# Editing a nanobody against a DUF4440 protein

The target was a DUF4440 domain-containing protein from Microbacteriaceae: MAVLAAGHLRLRRRRAPHGRAAAAAQEDPPVTGEEDAAVVANREDDRWVALLAGDVDRLDDLLHDRLGYGHSSGARDSKADLLAKVDDGSLRYLRVDREVLDTVVVGDTALLVATMSADIELAGRPVALESVTLSVWVREADGWRLLAFQPTPRPPGA

The starting binder was this nanobody, numbered sequentially along its chain: EVQLVESGGGLVQAGESLRLSCAASGSIAGYNLLGWYRQPPGKQREGVAAILRRDRLYYAESVKGRFAISKANAKNTVYLQMNSLRPEDTAVYYCKVMDRFNSYWGQGTQVTVSS

Predicted structure:
Amino acid sequence: MAVLAAGHLRLRRRRAPHGRAAAAAQEDPPVTGEEDAAVVANREDDRWVALLAGDVDRLDDLLHDRLGYGHSSGARDSKADLLAKVDDGSLRYLRVDREVLDTVVVGDTALLVATMSADIELAGRPVALESVTLSVWVREADGWRLLAFQPTPRPPGA
Amino acid sequence: EVQLVESGGGLVQAGESLRLSCAASGSIAGYNLLGWYRQPPGKQREGVAAILRRDRLYYAESVKGRFAISKANAKNTVYLQMNSLRPEDTAVYYCKVMDRFNSYWGQGTQVTVSS
């Protein structure tokens, strides 16, 4: 179980992790699902690091143009909306602790389910979040991009 | 509170160009997003192009190289130049501005591209 502390991403995995080791190019077919799951897990980590750093350029590269980004309030942002809010600081992630619960890869689509505990600022106001999240990644010609993110809020201490 | 009015839509043939304008009732300086969105028939509204802080530009992949967003602060107006139009660009086009607290939308202008 990997944990990052002190206002940064904390990551925990519920299952025995597939390695984050760089896999050498493999002959066809058979390990692509496990390699895809590892690639998606790495890109999901990169996305959270980019959110914590406010790195709009990296987010632009990781996010799909058709992104629907859900918030615990039920509001949904487009990619452009999310980038603008990160760019202007009206949405800031200050701490994120995550535990990956499941990863499912089917063809060019990957679903990642995780717990999330986060401290954020919304327009300068602090908010604490506890949720189970779904992230949907799709493979495009130039790599995997986040197509959807949806939290489901959880009672505190659940 | 700002009001936004789009103009410049219409019916054109594939390959032609249109220029959309979005006139704001007040200053557009200070907004963190000035953007164009579109709603194709039977689909959800999607982002097309935006100007962020410090004039950072965003374009959806489907319009890169064909569309150009711009603004004239002195005229409180946002523009979308649409070149090499395709039937899939058919949509109602909406102007949006956004600050830290609020979003404001125009009423939309129809663009129809015939094959």

All structures and outcomes here are a model's predictions, plausible but never measured.

1. With L33I in CDR1, R53E in CDR2 and F101L in CDR3, the binder was predicted to grip far more loosely than the reference (the best design so far, here the starting one). L33 had rested on target A80 and A84, R53 had hydrogen-bonded to target D87 and touched D88, and F101 had met target A123. The mutant could not be placed reliably. A glutamate beside two aspartates may have been repelled, but the three edits could not be judged separately.

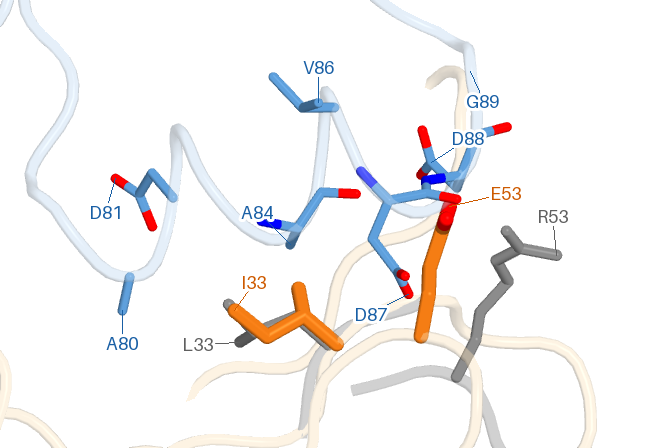
R53E and L33I, laid onto the earlier pose near target A80, A84, D87 and D88, with old side chains gray, new ones orange and target residues blue. Throughout, dashed lines are the polar contacts of just the one model drawn; the text goes by what most predictions agree on, which may be fewer bonds.

2. For Y58W in CDR2, predicted affinity was essentially unaltered. Tyrosine had hydrogen-bonded to target D65 and leaned on K79 and A80. Tryptophan kept that packing, bonded to target D60 instead, and picked up target L83 as binder L52 let go of it. This looked like an even trade, and the edit was not kept.

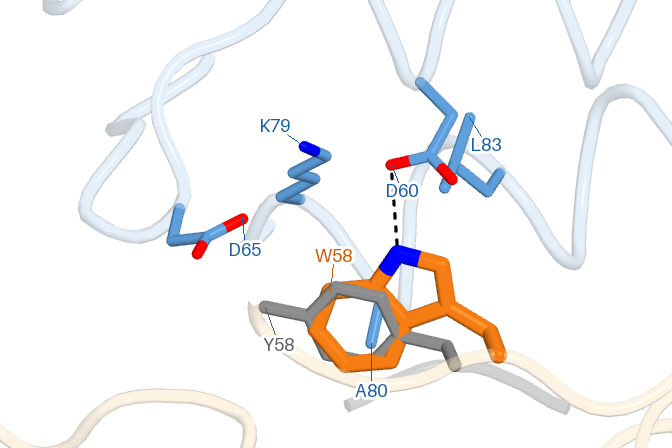
Y58W among target D60, D65, K79, A80 and L83.

3. Next came F101Y in CDR3, and modelled binding held about level. Phenylalanine had sat against target A123, whereas tyrosine only grazed it. That contact may have contributed little, since loosening it had no clear cost. The reference kept F101.

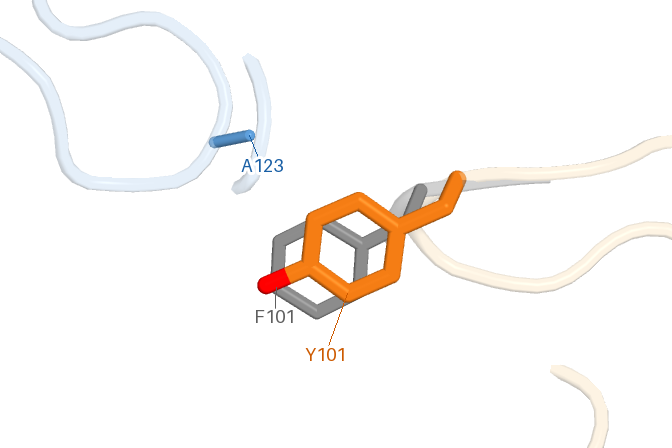
F101Y beside target A123.

4. With M98Y in CDR3, the binder was predicted to hold the target less firmly. Methionine had lain against target D81 and K85. Tyrosine kept K85, exchanged D81 for A84 and hydrogen-bonded to target S90, while binder Y58 lost its bond to target D65. The rigid ring may have fitted less well than a slim, flexible chain, and M98 stayed.

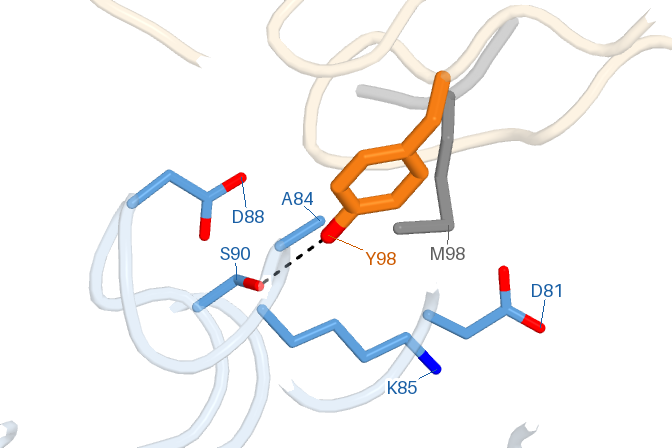
M98Y with target D81, A84, K85 and S90.

5. The M98R mutant performed worse than the reference in the prediction. Arginine still touched target K85 and added a salt bridge to D88 and a hydrogen bond to S90. However, it left target D81, and binder R53 lost its backbone bond to target D87. As with tyrosine, new polar contacts apparently did not make up for methionine's fit, so the edit was dropped.

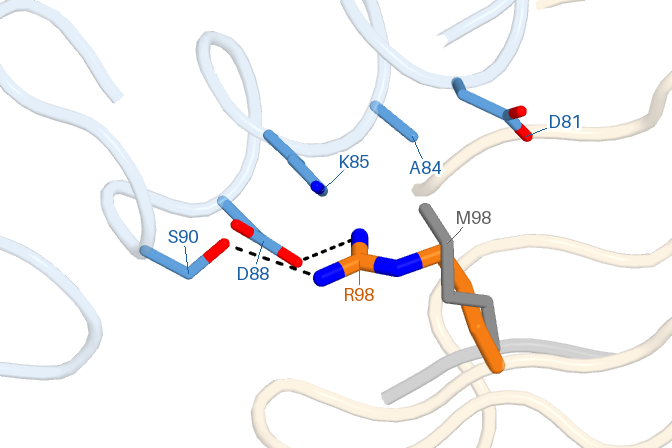
M98R with target D81, K85, D88 and S90.

6. Given Y58F, the binder was expected to bind worse. Removing the hydroxyl removed the hydrogen bond to target D65, and the ring traded target K79 and A80 for L83. Binder R53 also lost its backbone bond to target D87. Since tryptophan had been tolerated, position 58 seemed to need a ring that could donate a hydrogen bond. Tyrosine remained.

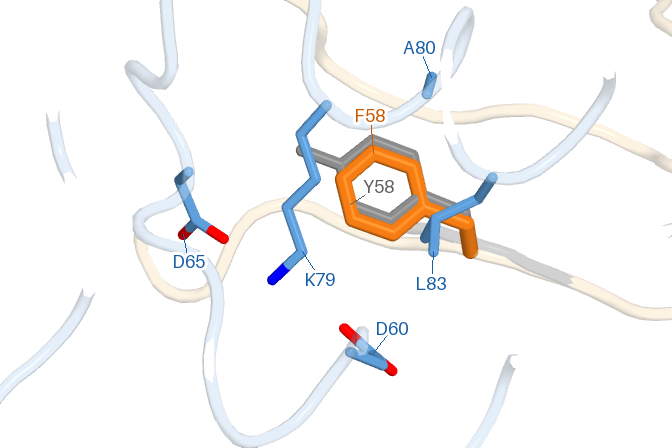
Y58F near target D65, K79, A80 and L83.

7. Once R53K was made, the modelled grip was about as tight as the reference's. Lysine stayed against target D88 but lacked arginine's hydrogen bonds to D87. Meanwhile, neighboring binder R54 formed a salt bridge with target D87. That bridge and the preserved positive charge may have covered the loss. The edit was not carried forward.

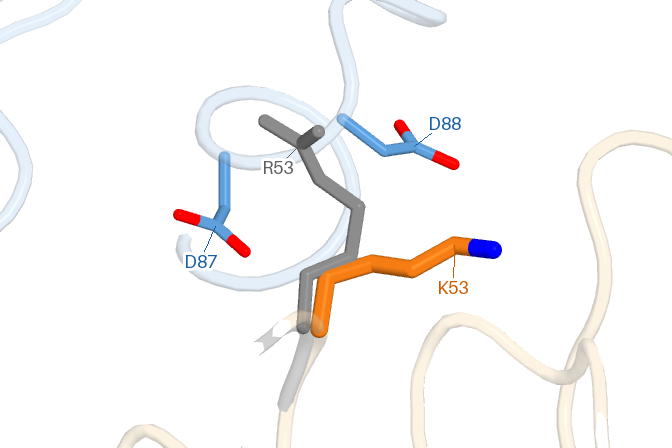
R53K beside target D87 and D88.

8. For R100V in CDR3, predicted affinity was improved. Valine touched target S90 and A123 just as arginine had, although binder R53 lost its bond to the backbone of target D87. The contacts did not explain the gain. Arginine had made no salt bridge here, so perhaps a compact nonpolar group did the same job with less cost in lost motion and hydration. This mutant became the reference.

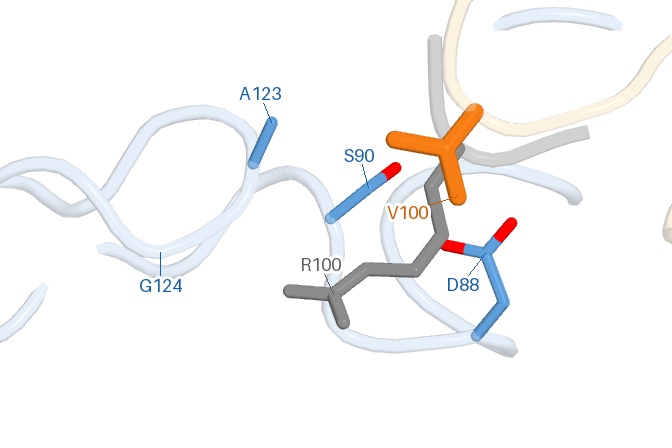
R100V with target D88, S90, A123 and G124.

9. Y58F was then tried alongside the retained V100, and computed binding worsened sharply. In this reference, tyrosine had hydrogen-bonded to target D65 and pressed against K79, A80 and L83. Phenylalanine kept only K79 and A80. The packing differed between the two Y58F mutants, but both lacked the bond to D65, which pointed again to the hydroxyl. The edit was rejected.

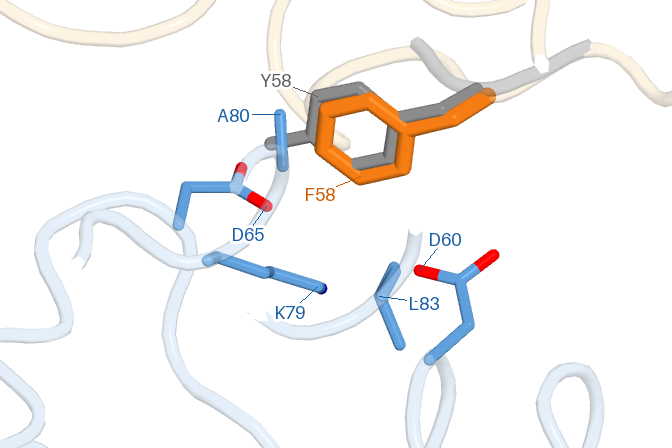
Y58F among target D60, D65, K79, A80 and L83.

10. With N32F in CDR1, the binder held the target more firmly in the model. Asparagine had touched and hydrogen-bonded to target D88. Phenylalanine gave up the bond but spread across target A84, K85 and D88, and binder R53 gained a salt bridge to D88. Broader coverage of the helix and the new charge pair probably outweighed the loss. The reference now carried F32 and V100.

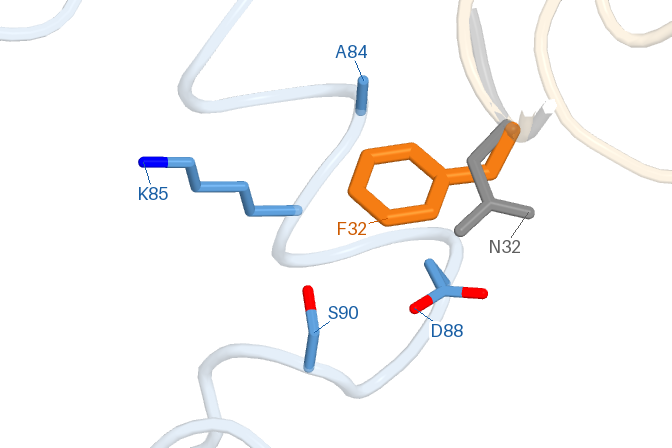
N32F with target A84, K85, D88 and S90.

11. On this background, the R53K mutant was predicted to perform on a par with the reference. Lysine reproduced arginine's contacts: the backbone hydrogen bond to target D87, plus the packing and salt bridge with D88. Either long, positive side chain seemed able to serve here, and R53 stayed.

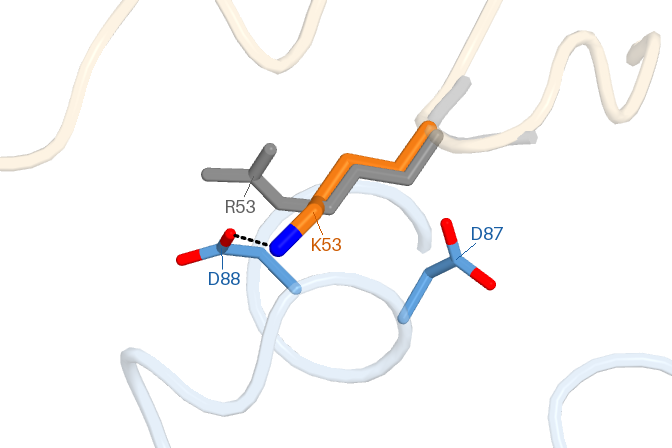
R53K next to target D87 and D88.

12. Given K96H in CDR3, the binder was expected to bind far worse. Lysine's salt bridge to target D81 became a hydrogen bond from histidine, which is shorter and mostly uncharged at neutral pH. So large a penalty suggested that the aspartate needed a charged partner, and that a polar one was not enough. The reference kept K96.

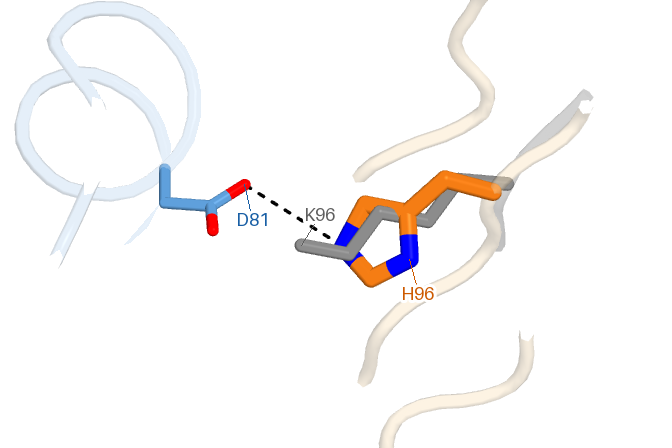
K96H beside target D81.

13. Once L52T was made in CDR2, the predicted grip was far looser than the reference's. Leucine had covered target L83, A84 and D87, but the mutant had no dependable binding position from which to read new contacts. Threonine is smaller and more polar, so it probably left this partly hydrophobic stretch of helix poorly covered. The edit was discarded.

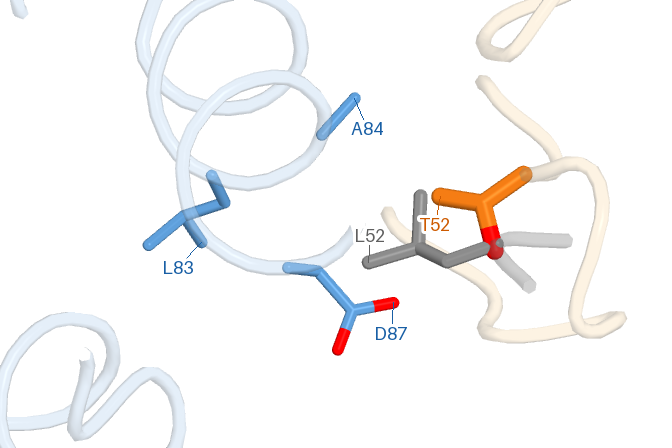
L52T with target L83, A84 and D87.

14. For F32L, computed affinity was about unchanged. Leucine kept the ring's contacts with target A84 and D88 but not K85. Elsewhere, binder R53 lost its backbone bond to target D87, binder R54 bonded to that residue's backbone, and binder F101 settled against target A123. An aromatic ring was apparently unnecessary at position 32, though the reference retained it.

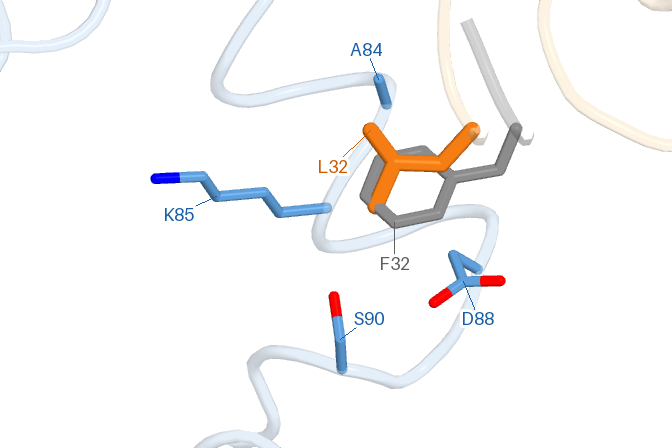
F32L near target A84, K85, D88 and S90.

15. F32N, L52F and Y58W came together, and predicted binding improved. The restored N32 traded the ring's packing for hydrogen bonds to target D88 and S90. F52 covered target L83, A84 and D87, as leucine had. W58 bonded to target D60 in place of D65, keeping K79 and A80 but leaving L83. Binder R54, R56 and F101 gained contacts with target D88, D87 and A123, respectively, while binder R53 lost its backbone bond to D87 and binder A60 parted from D65. The larger ring at 52 may have filled its site better, but no mutant isolated that edit. All three entered the new reference.

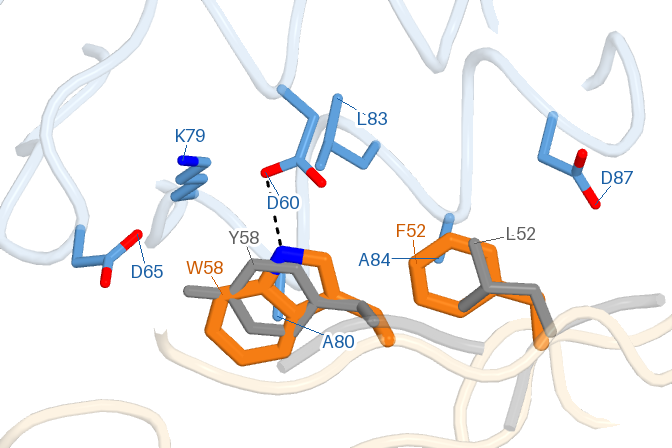
Y58W and L52F with target D60, D65, K79, A80, L83, A84 and D87.

16. With F52Y, R53K and F101M, the binder was predicted to hold the target far less firmly. Y52 kept phenylalanine's packing and added a hydrogen bond to the backbone of target A80. K53 lost the packing and salt bridge with target D88 and only brushed D87, and M101 lost target A123. Binder N32, Y37 and W58 gained some packing, but N32 lost its bond to target S90, and binder R54 and R56 no longer pressed on target D88 and D87. A loosened hold on those aspartates may have mattered. R53K alone had been tolerated on earlier backgrounds, so no single edit could be blamed, and none was kept.

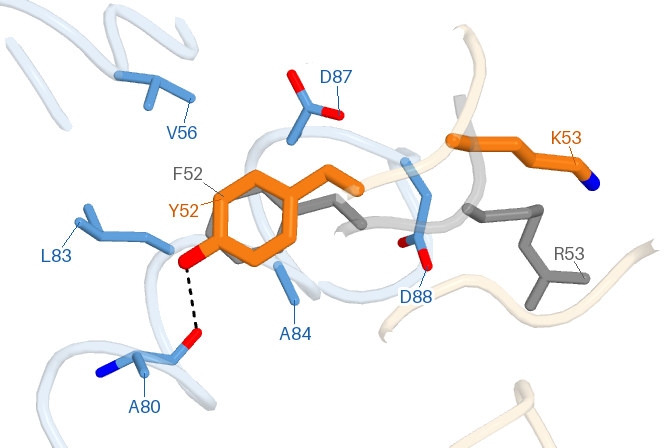
F52Y and R53K near target A80, L83, A84, D87 and D88.

17. The K96E mutant performed far worse than the reference in the model. The salt bridge to target D81 disappeared, glutamate found no lasting partner, and the binder sat differently on the target. Reversing the charge probably turned attraction into repulsion, consistent with the need for a positive residue suggested by K96H. Lysine stayed.

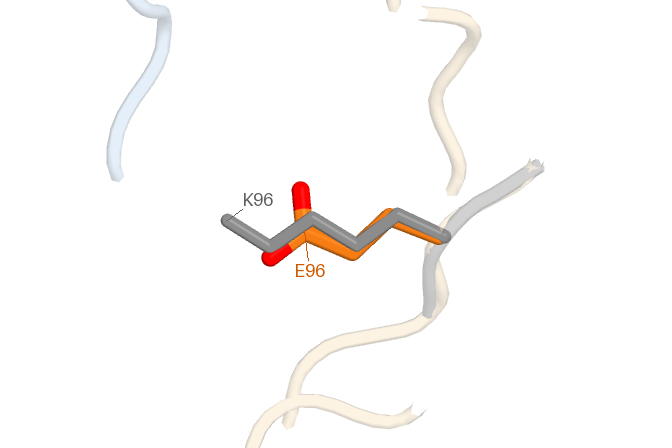
K96E, with the old binder laid onto the new pose and no target residue close enough to draw.

18. Given R53M and R56T in CDR2 along with F101L, the binder was expected to bind far worse. M53 still touched target D88 but could not form a salt bridge. Binder R56 had leaned on target V56 and bridged to D57 and D87, whereas threonine only skimmed D87. L101 lost target A123, and binder R54 lost target D88. New contacts from binder W58 to target L83 and binder K64 to target D60 did not compensate. Removing positive charges from an acidic surface was the likeliest cause, though the edits were not separated. The reference stood.

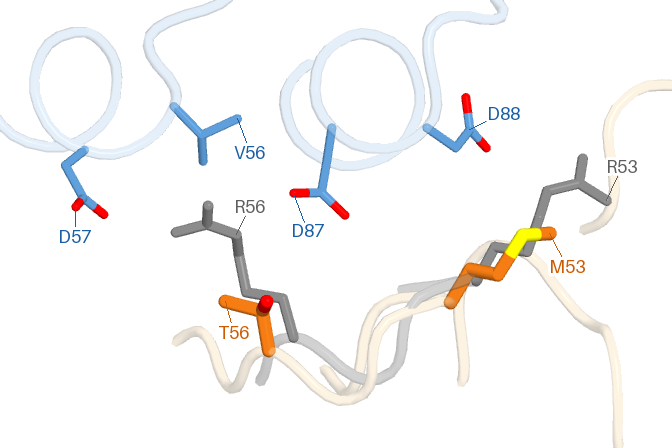
R56T and R53M with target V56, D57, D87 and D88.

The best design overall was mutant 15, which was predicted to bind far better than the starting nanobody, with a confidently modelled interface. It carried L52F, Y58W and R100V, position 32 having returned to asparagine.

Its sequence was: EVQLVESGGGLVQAGESLRLSCAASGSIAGYNLLGWYRQPPGKQREGVAAIFRRDRLWYAESVKGRFAISKANAKNTVYLQMNSLRPEDTAVYYCKVMDVFNSYWGQGTQVTVSS

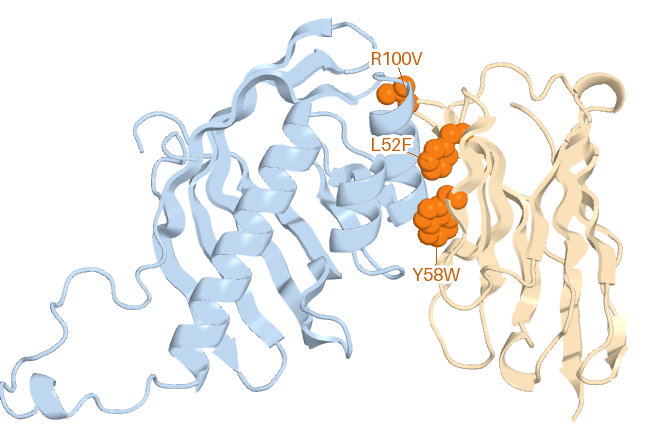
The whole final complex, with the target pale blue, the binder pale orange and the side chains that differ from the start as orange spheres.

Taken together, the predictions favored a binder that met the target's aspartates with positive charge. The clearest case was K96, paired with target D81. Binder R56 bridged to target D57 and D87, and R53 to D88, with lysine an acceptable substitute at 53 when changed alone. Framework Y37 added hydrogen bonds to target S78 and D81, although it was never varied.

The predictions also favored nonpolar cover along the target helix, from binder L33 on target A80 and A84, leucine or phenylalanine at 52 on target L83 and A84, and methionine at 98 on target D81 and K85. Binder position 58 preferred an aromatic hydrogen-bond donor reaching target D60 or D65, and position 100 did better with compact valine than with arginine beside target A123. Position 32 was more permissive, working through either nonpolar packing or hydrogen bonds.

The edits to avoid, by these predictions, were removing or reversing the charge at 96, putting a small polar residue at 52, dropping the donor at 58, and placing tyrosine or arginine at 98. Combinations that stripped positive charge from 53 or 56 also fared badly, so the safer predicted choice was to keep CDR2 positive where it faced the target's aspartates.